# Mutating a nanobody against a ParA family protein

The target is a ParA family protein from Bradyrhizobium.

Target sequence: MHVLALVTQKGGSGKSTLAVGIAVAAMGNGERVAIVEADPQGTISKWKERRGHPYPRVVRISDPAEIEVALVSLEAEGIWLTVIDTAATNNALAVIAIARGDLCLIPVRPSLADIEAAIPTLIAIRRLNRRFAFVL

Starting nanobody, numbered sequentially along its chain: EVQLAESGGGLVEPGGSLRLSCAASGRTFSIETLGWGRQAPGKQRELVATINRKSTTAYVDSVKGRFTISRDNAKNTVYLQMNSLKPEDTAVYYCNAETVNDAYVDRNSWGQGTQVTVSS

Co-folded model of the target and the binder:
């Protein structure tokens, strides 16, 4: 199972929209997809309930151990791609999401100030020896 | 809305054994995965073991070969057999349930916890 972690310390970057967009696009290739929502606002959960379709699966979590439970359960179900949508906070949820991500995506606006604000996130990703990319 | 009741915790010497059990009750659409997490003092809660409806199991590496998870689907009960216990296993152990419905968001519920202490 492939894992993408969407990680940022800044809100308003379109992170939840990107998560849904990636998941729906990956389903177009015939693969089973899930989203793990760590954001307490629950934007993706609200979208899922209006969608009324079994996929993407959406797992809402609030505890770091629940990320591990979700990843094990989704892999056993035959999910090919899981997108983890983290909250814009420094917490254990973000650390676990980075540690489990095969790739960390950092949504930023194309400005120097926004890229510099992402530096603490980059440092965390580098310390966990994970691959990353910015998304503009 | 899922209620989880753990039992079987206690004090045991290193190398000893304990059996935890957890009964799941309440209104649920479906319980797909039952499991156990644990939290040592000053640490975050971690996954220990999971078992799905098809009896597929997963374990954290630190407990593989020592702990065995099982479930009784008729009773909605999950068990954790803990053998060769180490002081590092000392924690509050929490029962976990993942509820699944294809039209809704998957969620997790946790029990109140049961203390396991491994000490000489």
């Amino acid at each position: 199972m492939h894992v993408l972690a969407l990680v940022t310390q800044k809100g308003g970057s379109g992170k939840s929209t990107l998560a849904v967009g990636i998941a729906v696009a990956a389903m177009g290739n015939g693969e089973r997809v899930a989203i793990v929502e760590a954001d307490p606002q629950g934007t993706i959960s609200k979208w899922k309930e209006r969608r009324g379709h079994p996929y993407p699966r959406v797992v809402r979590i609030s505890d770091p151990a629940e990320i591990e439970v979700a990843l094990v359960s989704l892999e056993a179900e035959g999910i090919w791609l899981t997108v983890i949508d983290t909250a814009a906070t420094n917490n254990a949820l973000a650390v676990i999401a980075i540690a489990r991500g095969d790739l960390c995506l950092i949504p930023v606006r194309p400005s120097l100030a926004d890229i510099e604000a992402a530096i603490p996130t980059l440092i965390a990703i580098r310390r966990l020896n994970r691959r990353f990319a910015f998304v503009l | 809305e899922v209620q989880l009741a753990e039992s079987g915790g206690g004090l045991v010497e290193p190398g000893g054994s304990l059996r935890l059990s957890c009964a799941a009750s309440g209104r649920t659409f479906s319980i797909e995965t039952l499991g156990w997490g644990r939290q040592a003092p000053g640490k975050q809660r971690e996954l220990v073991a999971t078992i799905n409806r098809k009896s597929t199991t997963a374990y954290v590496d630190s407990v593989k070969g020592r702990f065995t998870i099982s479930r009784d689907n008729a009773k909605n009960t999950v068990y954790l057999q803990m053998n060769s216990l180490k002081p590092e296993d000392t924690a509050v152990y929490y029962c976990n349930a993942e509820t699944v419905n294809d039209a809704y968001v998957d969620r997790n519920s946790w029990g109140q916890g049961t203390q396991v202490t491994v000490s000489s």

None of these binders has been made or tested, so every structure and binding effect described here is a prediction.

## CDR2 and the middle of CDR3

The first mutant changes the binder's Ala58 to Ser in CDR2 and Asp102 to Val in CDR3, and the modelled interaction gets much weaker. Ala58 only grazes target Val72, and Asp102 has no steady partner. The mutant cannot be placed reliably on the target, so contacts offer no explanation. The starting sequence remains the working design.

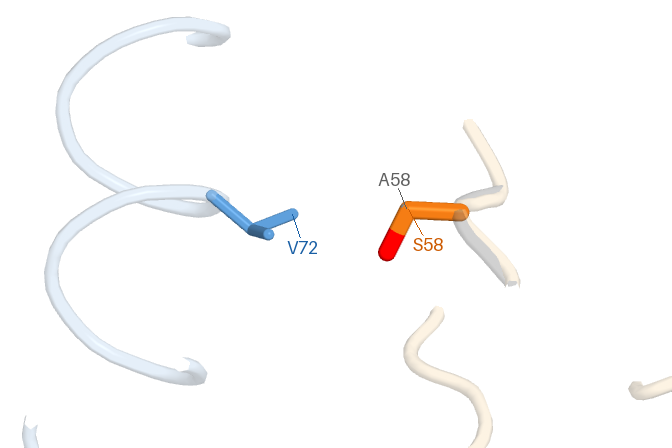
Ala58 to Ser near target Val72, overlaid on the earlier pose, with the old side chain gray, the new one orange and the target blue. Dashes in these pictures mark polar contacts in a single prediction; a bond that most other predictions lack is treated as absent in the text.

Ala103 to Gly, in CDR3, is predicted to impair binding. The alanine brushes target Lys48 and Glu49, whereas the glycine makes a backbone hydrogen bond to target Arg60 in a different pose. Glycine's flexibility may cost more than that bond returns.

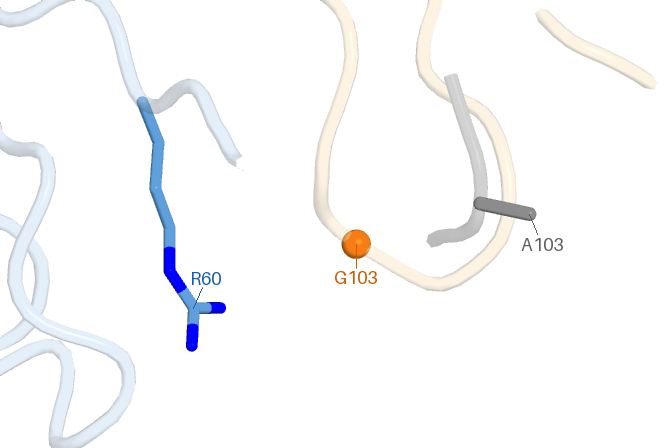
Ala103 to Gly near target Arg60, with the old binder overlaid on the new pose.

Thr50 to Val in CDR2, with Asn96 to Val in CDR3, leaves predicted binding essentially unchanged. Val50 rests against target Val69 and Val72, which the threonine only skims, while position 96 stays in marginal contact with Val69. The closer hydrophobic fit brings no evident net benefit, and neither mutation is kept.

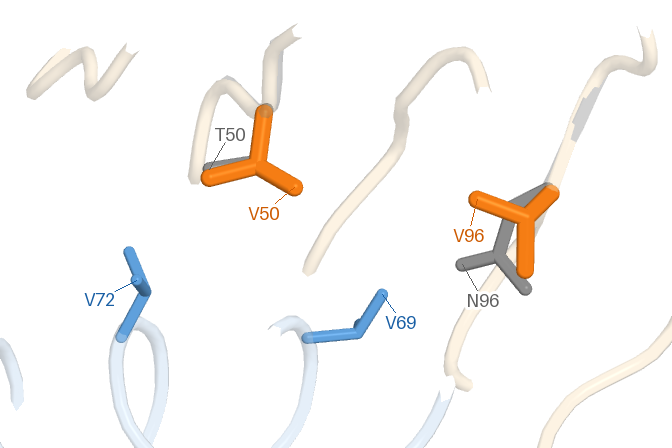
Thr50 to Val and Asn96 to Val beside target Val69 and Val72.

A mutant with Asn101 to Arg and Val105 to Ala, both in CDR3, is expected to be a weaker binder. Position 101 has no lasting contact in either form. Val105 lies against Ser45 and Lys48 on a target helix, and the smaller alanine loses that packing. This is a plausible cause, though the arginine may contribute.

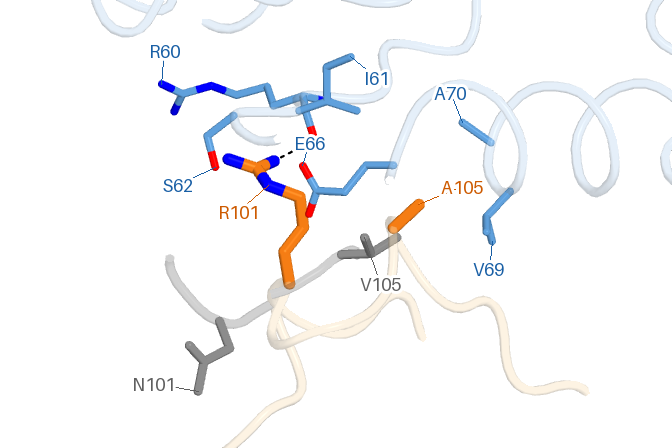
Val105 to Ala and Asn101 to Arg, with the old binder overlaid on the new pose and target residues including Arg60, Glu66 and Val69.

With Asp102 to Tyr alone, the modelled interaction gets weaker. Neither side chain holds a steady contact, yet the pose changes. The small, charged aspartate may matter indirectly, perhaps by shaping CDR3.

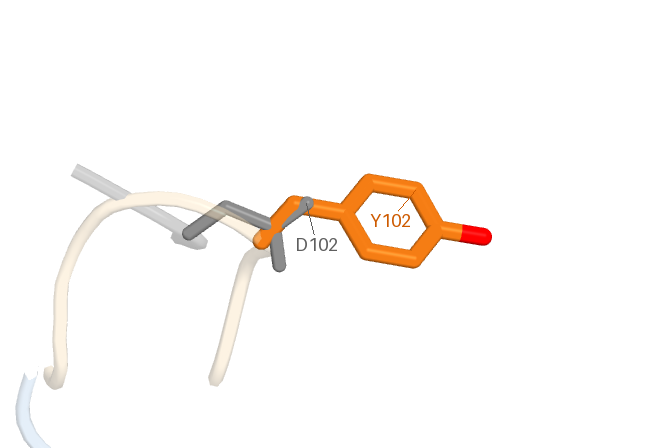
Asp102 to Tyr, with the old binder overlaid on the new pose and no target residue close enough to draw.

## CDR1 and the facing helix

Thr33 to Ile, in CDR1, is predicted to destabilize the complex. The threonine hydrogen-bonds to Ser73 on a target helix. Isoleucine still reaches that serine but has no hydroxyl, which suggests that packing alone is a poor substitute for the polar bond.

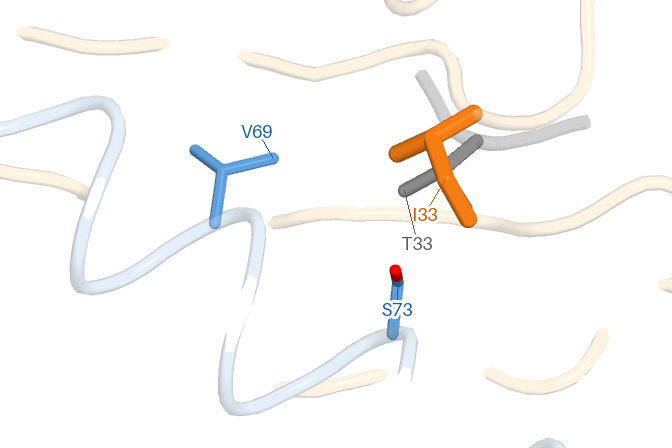
Thr33 to Ile beside target Val69 and Ser73.

## CDR3 and the target strand

Changing the binder's Asp102 to Leu makes the modelled interaction much weaker. There is no steady aspartate contact to lose, yet the mutant has no dependable pose. Leucine is similar in shape but nonpolar, hinting that the loop depends on the negative charge here.

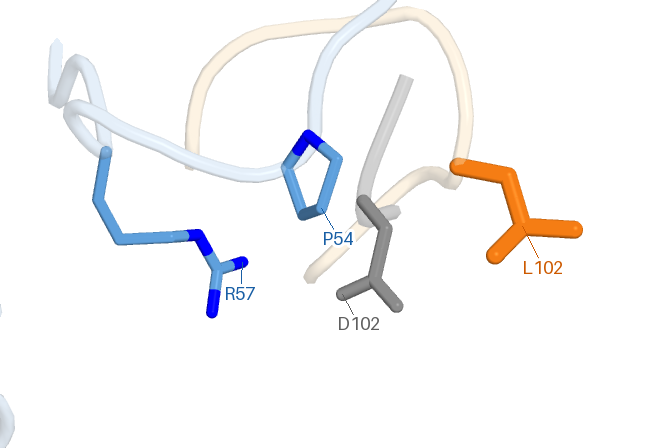
Asp102 to Leu, overlaid on the earlier pose, with target Pro54 and Arg57.

Val100 to Ile and Tyr104 to Phe, both in CDR3, are together predicted to impair binding severely. Val100 has no regular partner, and Tyr104 only brushes target Lys48. Adding a methyl group and removing a hydroxyl are modest changes, but the mutant's placement becomes uncertain, and the contacts do not explain why.

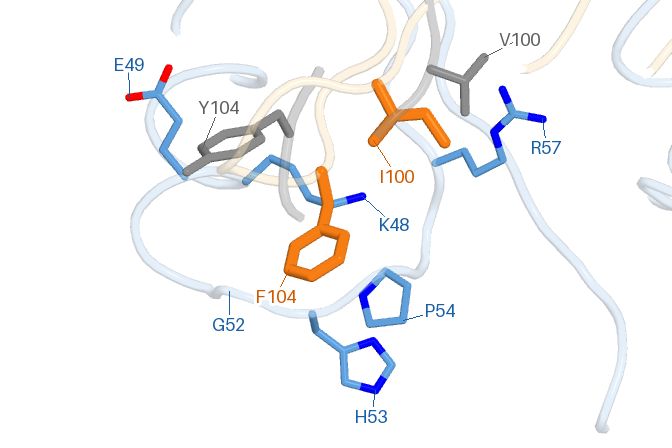
Tyr104 to Phe and Val100 to Ile, with target residues including Lys48, His53 and Pro54.

Pairing Asn101 to Ser with Asp102 to Pro is expected to give a weaker binder. Neither position engages the target steadily before or after, but the pose shifts. Proline restricts the backbone and could reshape the loop, although its effect cannot be separated from the serine's.

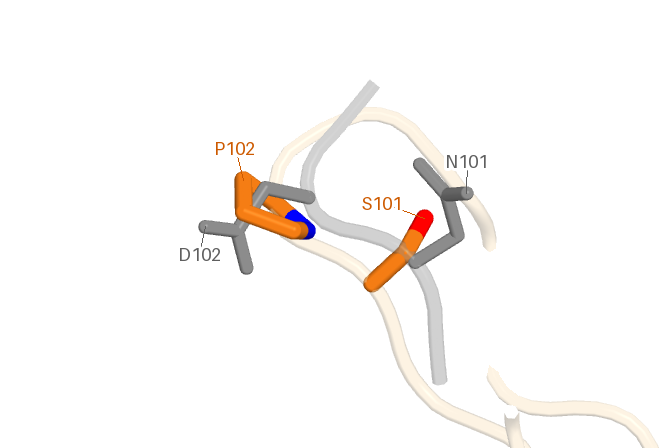
Asp102 to Pro and Asn101 to Ser, with the old binder overlaid on the new pose and no target residue within drawing range.

Asp102 to Thr with Asp106 to Ala, also in CDR3, is predicted to destabilize the complex greatly. Asp106 runs along a target strand, forming a salt bridge with Arg57, packing against Val59 and making backbone-to-backbone hydrogen bonds with Val58 and Arg60. In the altered pose, Ala106 merely grazes Arg60, and position 102 still lacks a partner. Losing the strand pairing probably hurts, but replacing Asp102 can be costly by itself.

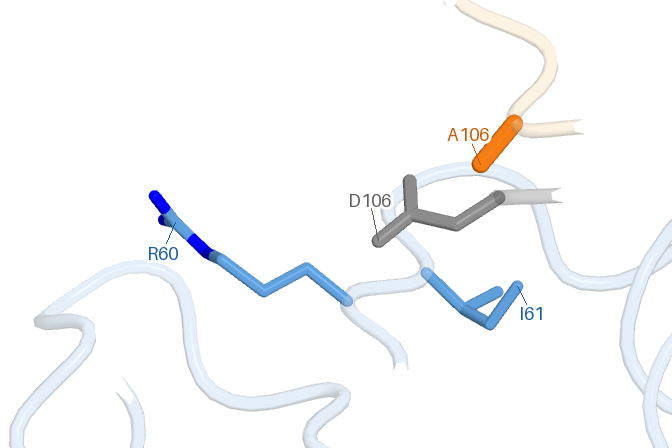
Asp106 to Ala near target Arg60 and Ile61, with the old binder overlaid on the new pose.

When Val100 to Trp is combined with Asp102 to Val, the modelled interaction gets far weaker. Neither original binder residue touches the target consistently, and the mutant finds no reliable placement, so contacts leave the result unexplained. The bulky tryptophan, the lost charge or both may disturb CDR3.

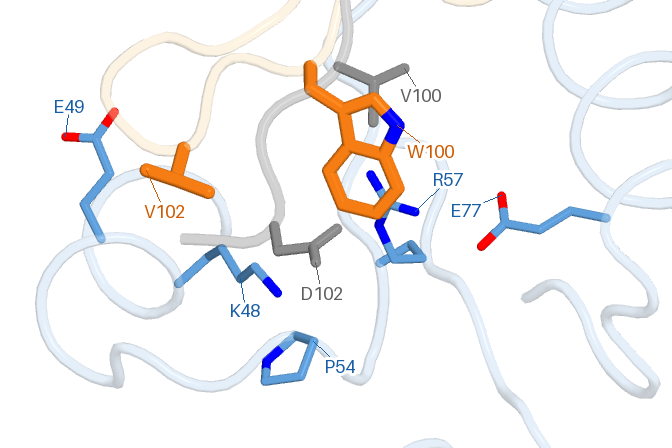
Val100 to Trp and Asp102 to Val, overlaid on the earlier pose, with target residues including Pro54, Arg57 and Glu77.

Arg107 to Thr, further along CDR3, is predicted to improve binding. The arginine holds its positive charge close to target Arg60, while the short, neutral threonine only skims that residue. Relief of repulsion is the likely reason, so a gain need not involve a new bond. This mutant becomes the working design.

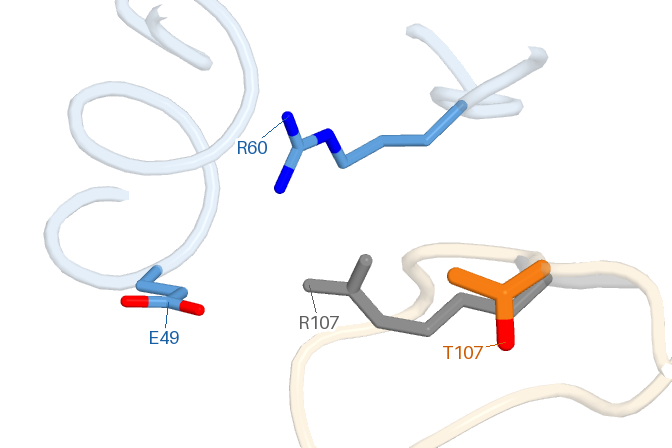
Arg107 to Thr near target Glu49 and Arg60.

## CDR3 on either side of the strand

Adding Tyr104 to Val and Asn108 to Pro is expected to give a much weaker binder. In the working design, Tyr104 rests against His53 and Pro54 in a target loop, and Asn108 lies against Glu66 on a target helix. The mutant has no trustworthy pose. Valine may be too short to replace the aromatic ring, and proline may distort the backbone near the strand pairing, but neither effect is isolated. Both mutations are dropped.

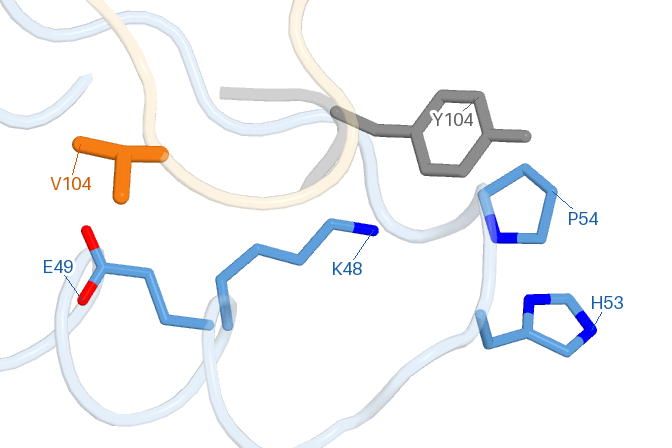
Tyr104 to Val, overlaid on the earlier pose, with target Lys48, Glu49, His53 and Pro54.

Val105 to Ile and Asp106 to Glu are jointly predicted to stabilize the complex. In the working design, Val105 packs against target Lys48 alone, whereas the larger isoleucine also reaches Ser45, Val58 and Arg60. Glu106 preserves the aspartate's contacts with the target: the Arg57 salt bridge, the Val59 packing and the backbone bonds to Val58 and Arg60. Broader packing beside an intact strand pairing could explain the gain, though neither mutation is tried alone. Both join Thr107 in the working design.

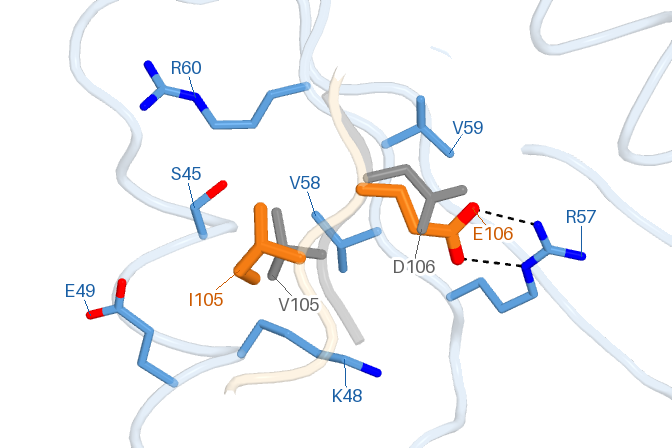
Asp106 to Glu and Val105 to Ile, with target residues including Ser45, Lys48, Arg57 and Arg60.

With Glu98 to Leu and Asn108 to Val, toward opposite ends of CDR3, the modelled interaction gets stronger. Glu98 hydrogen-bonds to target Ser73, while the leucine only brushes Arg57, Val59 and Ser73. Val108 keeps the asparagine's packing against target Glu66 and adds Val69, a natural partner for a nonpolar side chain.

Other binder residues adjust too. Thr33 gains packing against target Ser73, Asn52 gains a hydrogen bond to target Glu77, Ile105 trades target Arg60 for Glu49, and Leu47 loses its packing against target Val69. A better hydrophobic fit and these shifts may outweigh the lost hydrogen bond, but the credit belongs to the pair, and both are kept.

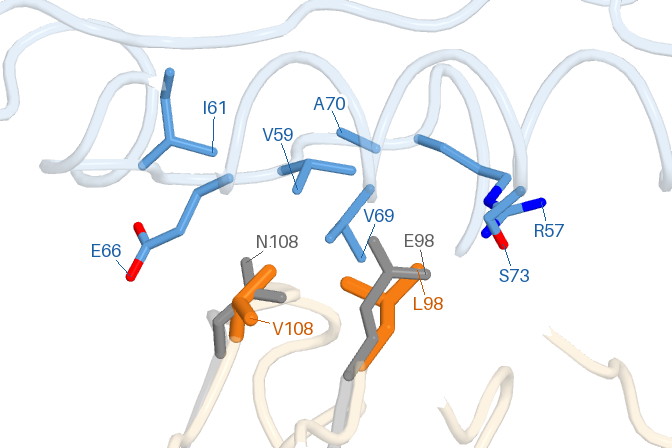
Asn108 to Val and Glu98 to Leu, with target residues including Val59, Glu66, Val69 and Ser73.

## The whole interface

The best design carries Glu98 to Leu, Val105 to Ile, Asp106 to Glu, Arg107 to Thr and Asn108 to Val, all in CDR3. It is expected to be a far stronger binder than the starting nanobody, and its interface is predicted with confidence.

Final sequence: EVQLAESGGGLVEPGGSLRLSCAASGRTFSIETLGWGRQAPGKQRELVATINRKSTTAYVDSVKGRFTISRDNAKNTVYLQMNSLKPEDTAVYYCNALTVNDAYIETVSWGQGTQVTVSS

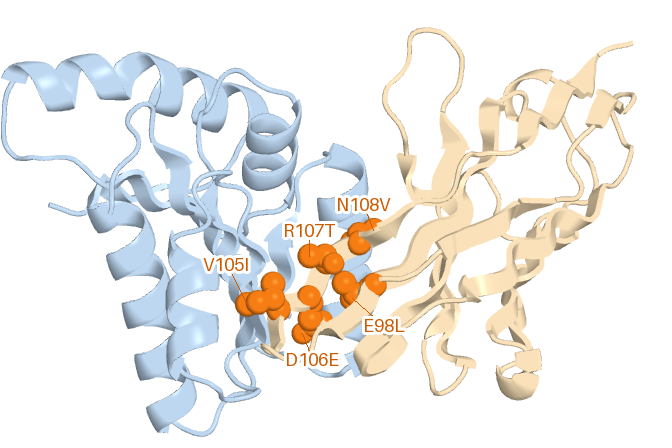
The final complex, with the target pale blue, the binder pale orange and the mutated side chains as orange spheres.

The predictions favor a CDR3 that pairs with the target strand, with an acidic residue at binder position 106 facing target Arg57. Around it, they favor tyrosine at 104 against the target's His53 and Pro54, a sizeable aliphatic residue at 105 against Ser45 and Lys48, a small neutral one at 107 beside Arg60, and a compact nonpolar one at 108 against Glu66 and Val69, tried together with leucine at 98.

Outside CDR3, a hydroxyl at position 33 appears to suit target Ser73, and Asn52 supplies a hydrogen bond to target Glu77. The framework also carries the interface, although no mutant probes it: Arg45 forms a salt bridge with target Asp63, while Leu47 and Trp110 cover the target helix from Ala65 to Val72.

The predictions argue against positive charge near target Arg60, a nonpolar replacement for Thr33 and glycine at 103. On the less direct evidence of paired mutations, they also discourage shrinking positions 104 to 106. They favor keeping Asp102: it has no steady target contact, yet every mutant that replaces it is expected to be a weaker binder.